Q: The target is 6-carboxy-5,6,7,8-tetrahydropterin synthase from Hyphomonadaceae: MTSQTTRPEPASGSTAPSLSGRTFEVSRAGHFEAAHHLAPKDPNHPYGQLHGHSFRVEIAVSGVVKEGEDWVADFAILGDVLANVTGILDHSYLNEIPGLELPTLERICVWIADRVLPDLPRLTRVSVSRPSLSETCTLRLGES

The starting binder is a nanobody: EVQLVESGGGLVQAGGSLRLSCVASGITVSTSHLAWYRQPPGNERDWVATIVLELTAYADSVKGRFTVSRDNAKNTLYLQMNSLEPEDTATYYCWDQAHDIWGQGTLVTVSS

This is the structural model for those sequences.
Amino acid sequence: MTSQTTRPEPASGSTAPSLSGRTFEVSRAGHFEAAHHLAPKDPNHPYGQLHGHSFRVEIAVSGVVKEGEDWVADFAILGDVLANVTGILDHSYLNEIPGLELPTLERICVWIADRVLPDLPRLTRVSVSRPSLSETCTLRLGES
Amino acid sequence: EVQLVESGGGLVQAGGSLRLSCVASGITVSTSHLAWYRQPPGNERDWVATIVLELTAYADSVKGRFTVSRDNAKNTLYLQMNSLEPEDTATYYCWDQAHDIWGQGTLVTVSS
Repeated sequence: MTSQTTRPEPASGSTAPSLSGRTFEVSRAGHFEAAHHLAPKDPNHPYGQLHGHSFRVEIAVSGVVKEGEDWVADFAILGDVLANVTGILDHSYLNEIPGLELPTLERICVWIADRVLPDLPRLTRVSVSRPSLSETCTLRLGES
Repeated sequence: EVQLVESGGGLVQAGGSLRLSCVASGITVSTSHLAWYRQPPGNERDWVATIVLELTAYADSVKGRFTVSRDNAKNTLYLQMNSLEPEDTATYYCWDQAHDIWGQGTLVTVSS
């Protein structure tokens, strides 16, 4: 009996590892230019003056790849949501935006998350950076 | 094992109110990323509301009428639904982001 020489069918549909059941994080990044001030109003403090920065914003969703699919989220949707929020912040004076009167990176992260959640209810991470200063703040959502 | 159990659904007249409950085990509601979804008859599940940390978010169709909240002592997620309309008729599910786990659902029927 030589019928045992049949070629194996791919497990889960291919020789590539199955993605089903694995957790991935997918993200997109954008940027905006804005002015702000953060220091207490001390007339002699150099940080009490208006400052302009380039900011990098990254938003991410995490999830399990559903059976029969090969992706966690549509990158185009992440891009559209990101463009909307960065469009509000770009070329602005952050301190005059409601909720950003003291625009620390932490508060910018929360402000972004608040605006993004209705469009991305599965949002799990927001990062805001000042690349010229090598500064990054990351807000993580739903992790314990 | 993570479990989510919804309750509080039923028949209500338009303009009425209901409060849904989602009792959780295997997770800590106070620190979890949780949401309510609903599935109208014959349709896909639609997002309704999210609570995570100090943040809440709502679908446009329910904003101002629905409120998501939690009771940490009871490890329970709530959805307060006011000014209900016939289009709110659906099976309502709670969802835990970290484990991608759903409850069994609770049916809400809003009559005109």

Where do they meet?

A: The nanobody's CDR2 lies against target Leu117 and Pro118, in a helix, and Leu141, in a strand. CDR1 and CDR3 meet the target's Pro121–Thr124 stretch. Numbering is sequential along each chain, not by an antibody scheme. Every structure and binding effect here is computed, not measured.

Q: Should I expect Val52Met, in CDR2, to leave binding intact or change it?

A: Change it, much for the worse, the predictions say. Valine rests against target Leu141, while methionine yields no reliable pose. The longer side chain may not fit.

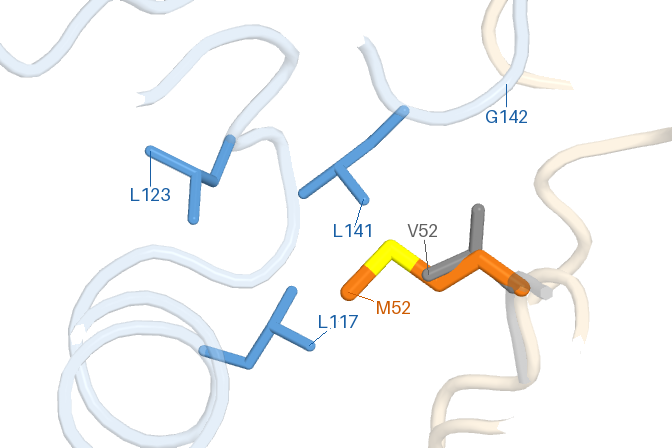
Val52Met overlaid on the earlier pose near target Leu117 and Leu141, with the old side chain gray, the new one orange and target residues blue. The close-ups each come from a single predicted structure, whose polar contacts are dashed; the text counts only contacts that most of the models share.

Q: Does Trp95Glu, in CDR3, compromise recognition of the target?

A: No, predicted recognition improves. Tryptophan lay against target Arg122, and glutamate forms a salt bridge with it, plausibly the source of the gain. Binder Thr31 also picks up a backbone hydrogen bond with target Glu143. This becomes the current lead.

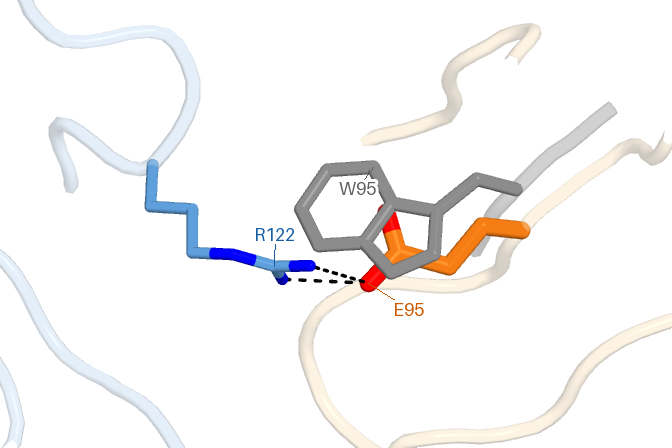
Trp95Glu beside target Arg122.

Q: Is Asp100Met, in CDR3, better, worse or a tie?

A: A predicted tie, so the lead stays. Both side chains touch target Val64, and the charge seems to matter little in this pose.

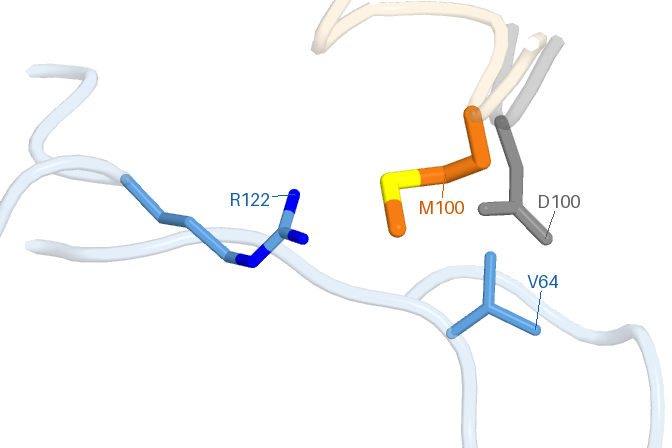
Asp100Met near target Val64 and Arg122.

Q: Is Leu53Ile/Glu95Thr/His99Leu harmful or helpful to the complex?

A: Harmful, as modelled. Ile53 keeps leucine's contact with target Leu141, and Leu99 only grazes target Val64. Neutral Thr95 loses the salt bridge to target Arg122, a likely cost, though not an isolated one.

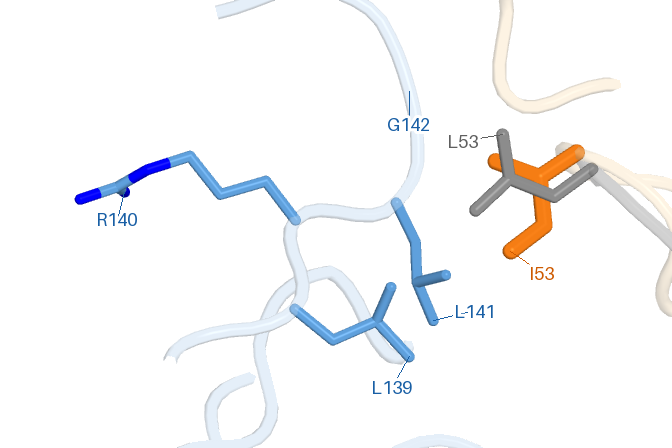
Leu53Ile near target Leu141 and Gly142.

Q: How should Thr31Asp/Leu55Ile/Gln97Phe rank against the current lead?

A: Far below it in predicted binding, with no dependable pose. In the lead, Thr31 bonds to target Glu143, Leu55 touches target Ala113 and Asp114, and Gln97 bonds to the backbone of target Ser62. Aspartate might repel that glutamate, and phenylalanine cannot make glutamine's bond, but the blame can't be divided.

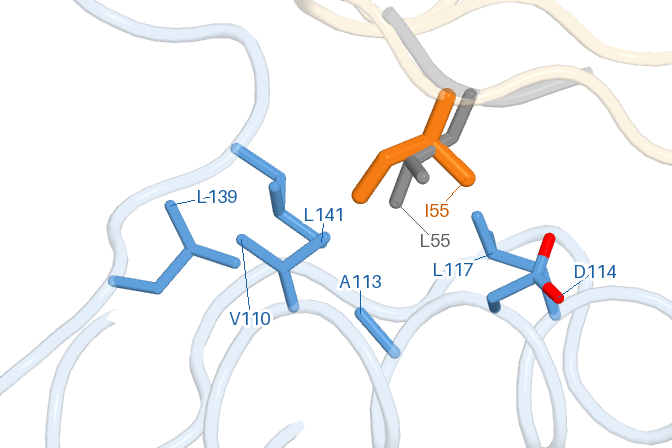
Leu55Ile near target Ala113, Asp114 and Leu117.

Q: Would Val52Thr leave binding intact or change it?

A: It is predicted to make binding much worse, and no convincing pose emerges. Threonine has valine's shape but trades a methyl for a hydroxyl, so the spot beside target Leu141 probably needs a nonpolar group.

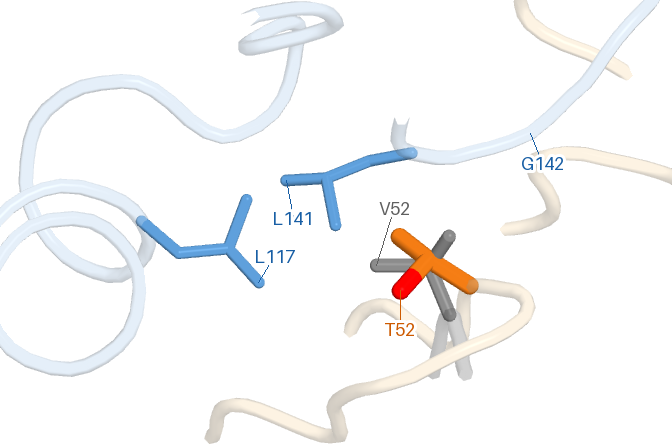
Val52Thr near target Leu117 and Leu141.

Q: Does Thr31Arg/Leu53Asp/Ala98Tyr compromise recognition?

A: No, computed recognition improves, making this the current lead. In CDR1, Arg31 keeps the backbone bond to target Glu143 and adds a salt bridge. Asp53 still touches target Leu141 and now hydrogen-bonds to the Gly142 backbone. In CDR3, where alanine had no lasting contact, Tyr98 lies against target Thr23, Ser62, Gly63 and Ser144 and bonds backbone to backbone with Val64. Any of these could contribute. Meanwhile, binder Glu95 switches from target Arg122 to Lys66.

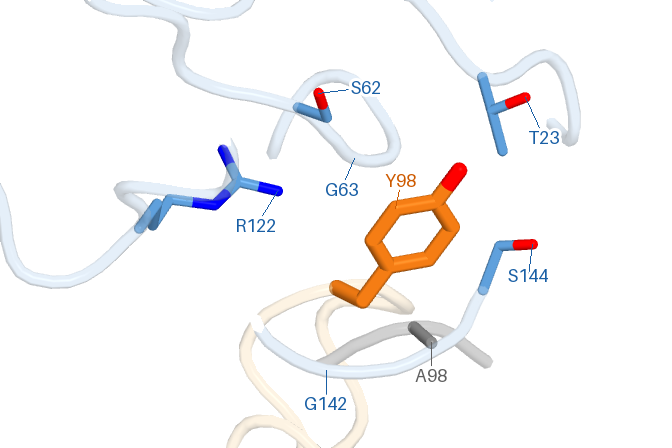
Ala98Tyr among target Thr23, Ser62, Gly63 and Ser144.

Q: How would you tag Asp53Trp/Tyr98Glu/Asp100Gln: better, worse or tie?

A: Worse, by prediction, and the pose shifts. Trp53 loses the bond to target Gly142. Glu98 leaves tyrosine's contacts for target Gly142 and Glu143, and neutral Gln100 gives up the lead's salt bridge to target Lys66.

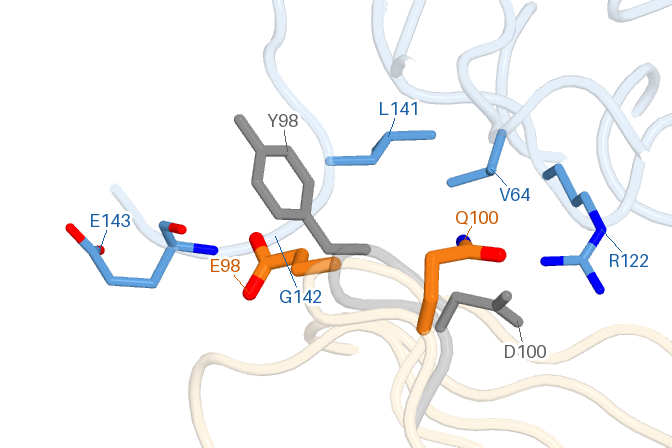
Tyr98Glu/Asp100Gln near target Val64, Gly142 and Glu143, with the old binder overlaid on the new pose.

Q: Does Val52Ile/Thr56Phe/Tyr98Asn harm or help the complex?

A: It is expected to harm it greatly. Ile52 adds target Gly142 to valine's contacts, perhaps crowding the site, while CDR2 position 56 stays peripheral. Asn98 keeps the backbone bond to target Val64 but loses the ring's packing. Binder Arg31 also loses its salt bridge.

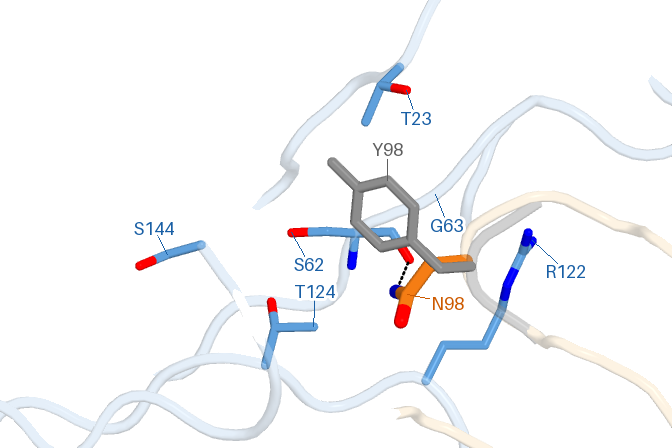
Tyr98Asn near target Ser62, Gly63 and Ser144.

Q: Where does Glu95Leu/Tyr98Lys/Asp100Gly rank against the current lead?

A: Below it in the predictions. Removing both acids removes both salt bridges to target Lys66, and Lys98 reaches only target Ser144. Lost charge pairing and lost packing may both count.

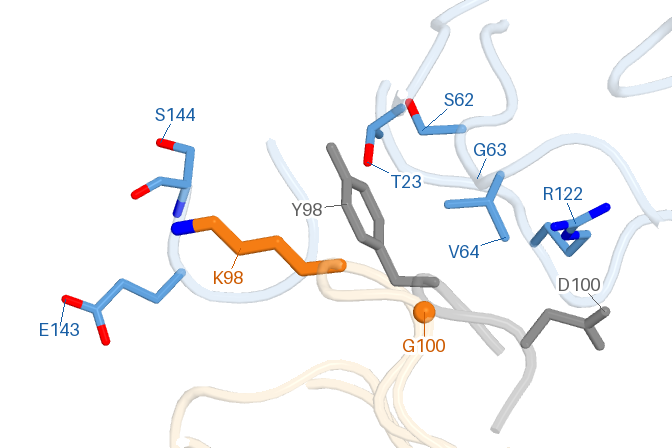
Tyr98Lys/Asp100Gly near target Ser62, Val64 and Ser144.

Q: Should I expect Val52Ile/Asp53Gly/Asp100Gly to change binding?

A: Yes, predicted binding gets much worse. Ile52 again reaches target Gly142, Gly53 loses aspartate's hold on target Leu141 and Gly142, and Gly100 cannot pair with target Lys66. Both designs with Ile52 fall steeply, which casts suspicion on it without isolating it.

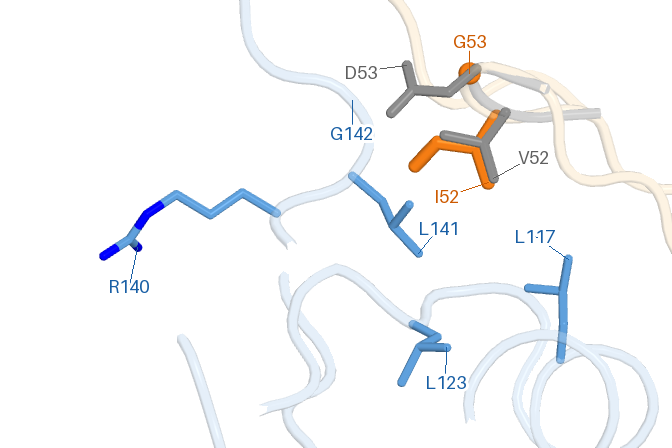
Val52Ile/Asp53Gly near target Leu117, Leu141 and Gly142.

Q: Does Arg31Leu/Asp53Asn/Ala57Leu compromise recognition?

A: Yes, severely in the model, which finds no trustworthy pose. Leu31 cannot form a salt bridge with target Glu143, and Asn53 removes a charge near target Gly142. In CDR2, Leu57 may be too bulky where alanine meets target Leu117 and Pro118.

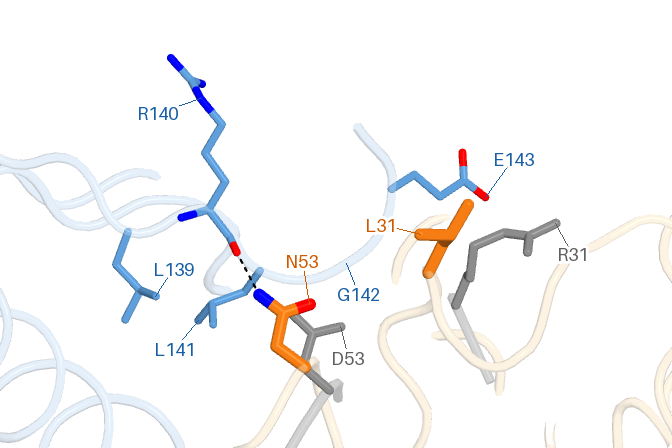
Asp53Asn/Arg31Leu near target Leu141, Gly142 and Glu143.

Q: Is His33Arg, in CDR1, better, worse or a tie?

A: Far worse, as computed. Histidine hydrogen-bonds to the backbone of target Pro121 and Leu123. Arginine loses both bonds and merely lies against target Arg122 and Thr124. Its length and its like charge beside Arg122 probably suit the spot poorly.

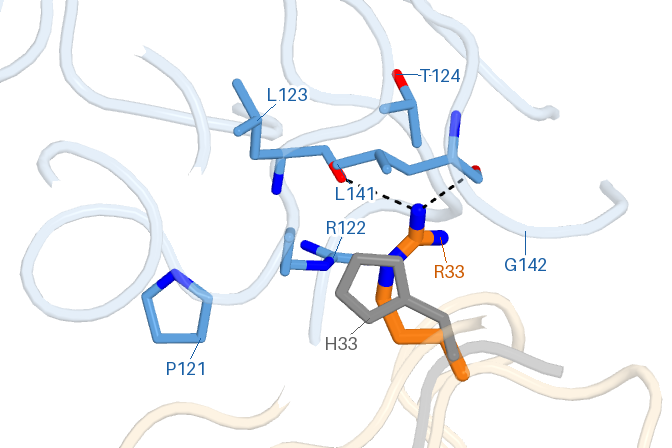
His33Arg near target Pro121, Arg122, Leu123 and Thr124.

Q: Is Leu55Phe/Glu95Trp/Asp100Met harmful or helpful?

A: Helpful, by prediction, and it becomes the current lead. Leu55 touched target Ala113 and Leu141, whereas Phe55 also reaches Val110, Asp114, Leu117 and Leu139, a largely hydrophobic patch between helix and strand. Trp95 returns to target Arg122, and Met100 lies along target Gly63, Val64 and Lys66. Both salt bridges to Lys66 go, so broader packing seems to outweigh them, though no edit earns the credit alone.

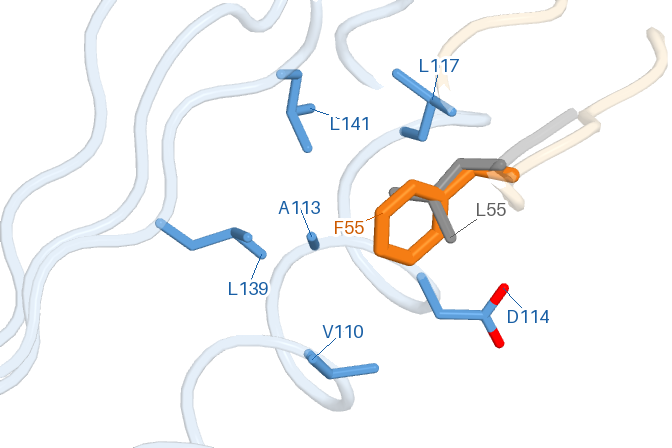
Leu55Phe among target Val110, Ala113, Leu117, Leu139 and Leu141.

Q: How should Tyr98Ala rank against the current lead?

A: Below it in expected binding. Tyrosine now lies against target Ser62, Thr124 and Gly142 through Ser144, and bonds to the backbones of Val64 and Leu141. Alanine keeps only the Ser144 contact. This single edit suggests that the large side chain contributes.

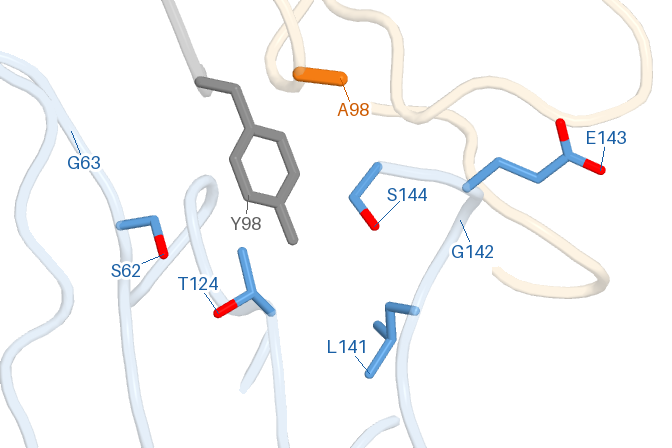
Tyr98Ala near target Ser62, Thr124 and Glu143.

Q: Would Tyr98Gly leave binding intact or change it?

A: Change it for the worse, as modelled. With no side chain, this position keeps no stable contact with the target, and binder Trp95 also slips off target Arg122.

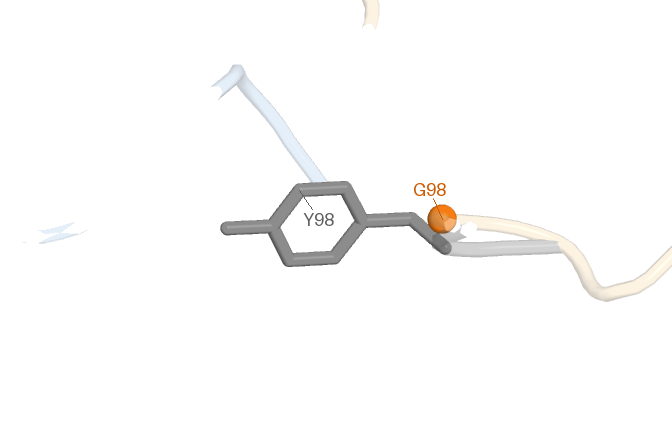
Tyr98Gly with the old binder overlaid on the new pose, and no target residue close enough to draw.

Q: Does Tyr98Phe compromise recognition?

A: No, predicted recognition is about the same, and the lead keeps tyrosine. Phenylalanine preserves the packing and the backbone bond with target Val64, losing only the bond to target Leu141. The ring appears to matter more than the hydroxyl.

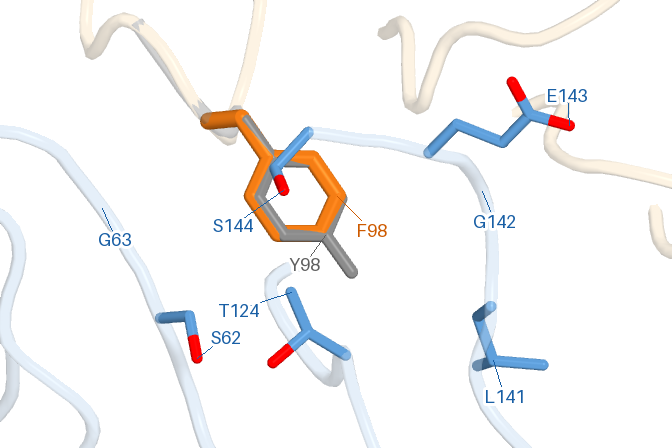
Tyr98Phe near target Ser62, Thr124, Leu141 and Glu143.

Q: Is Val52Ala better, worse or a tie?

A: Far worse in the predictions, with no reliable pose. Alanine probably leaves a gap where valine meets target Leu141. Since larger and more polar replacements also fare badly, the position seems to need a close nonpolar fit.

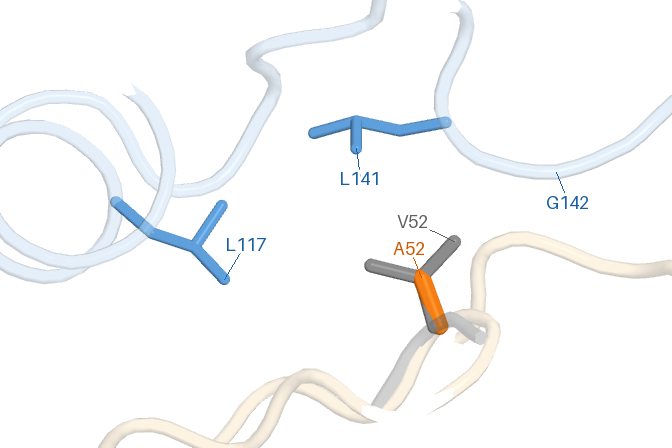
Val52Ala overlaid on the earlier pose near target Leu117 and Leu141.

Q: Which design is best overall?

A: The one carrying Thr31Arg/Leu53Asp/Leu55Phe/Ala98Tyr/Asp100Met, with the original Trp95 restored. It is predicted to bind far better than the start, with a confidently modelled interface.

Its sequence is: EVQLVESGGGLVQAGGSLRLSCVASGITVSRSHLAWYRQPPGNERDWVATIVDEFTAYADSVKGRFTVSRDNAKNTLYLQMNSLEPEDTATYYCWDQYHMIWGQGTLVTVSS

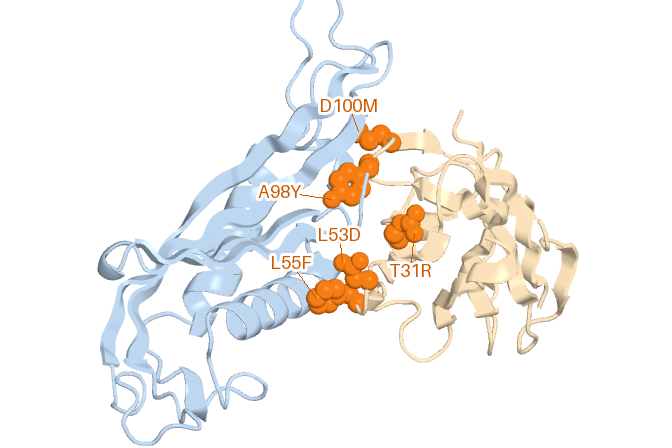
The whole final complex, with the target pale blue, the binder pale orange and side chains that differ from the start as orange spheres.

Q: What does this target want from a binder?

A: The predictions favor valine at binder position 52 against target Leu141, histidine at 33 along the target's Pro121–Leu123 backbone, and an aromatic ring at 98 between target Ser62 and the Gly142–Ser144 tail. Single edits support all three.

From combined edits, and so less certainly, they favor phenylalanine at 55 in the hydrophobic patch, arginine at 31 to pair with target Glu143, and aspartate at 53 to bond with the target's Gly142 backbone. Positions 95 and 100 can offer either acids for salt bridges or large nonpolar side chains for packing, depending on the rest of the design.

They disfavor changing the size or polarity of binder Val52, putting arginine at 33, and stripping the ring from 98.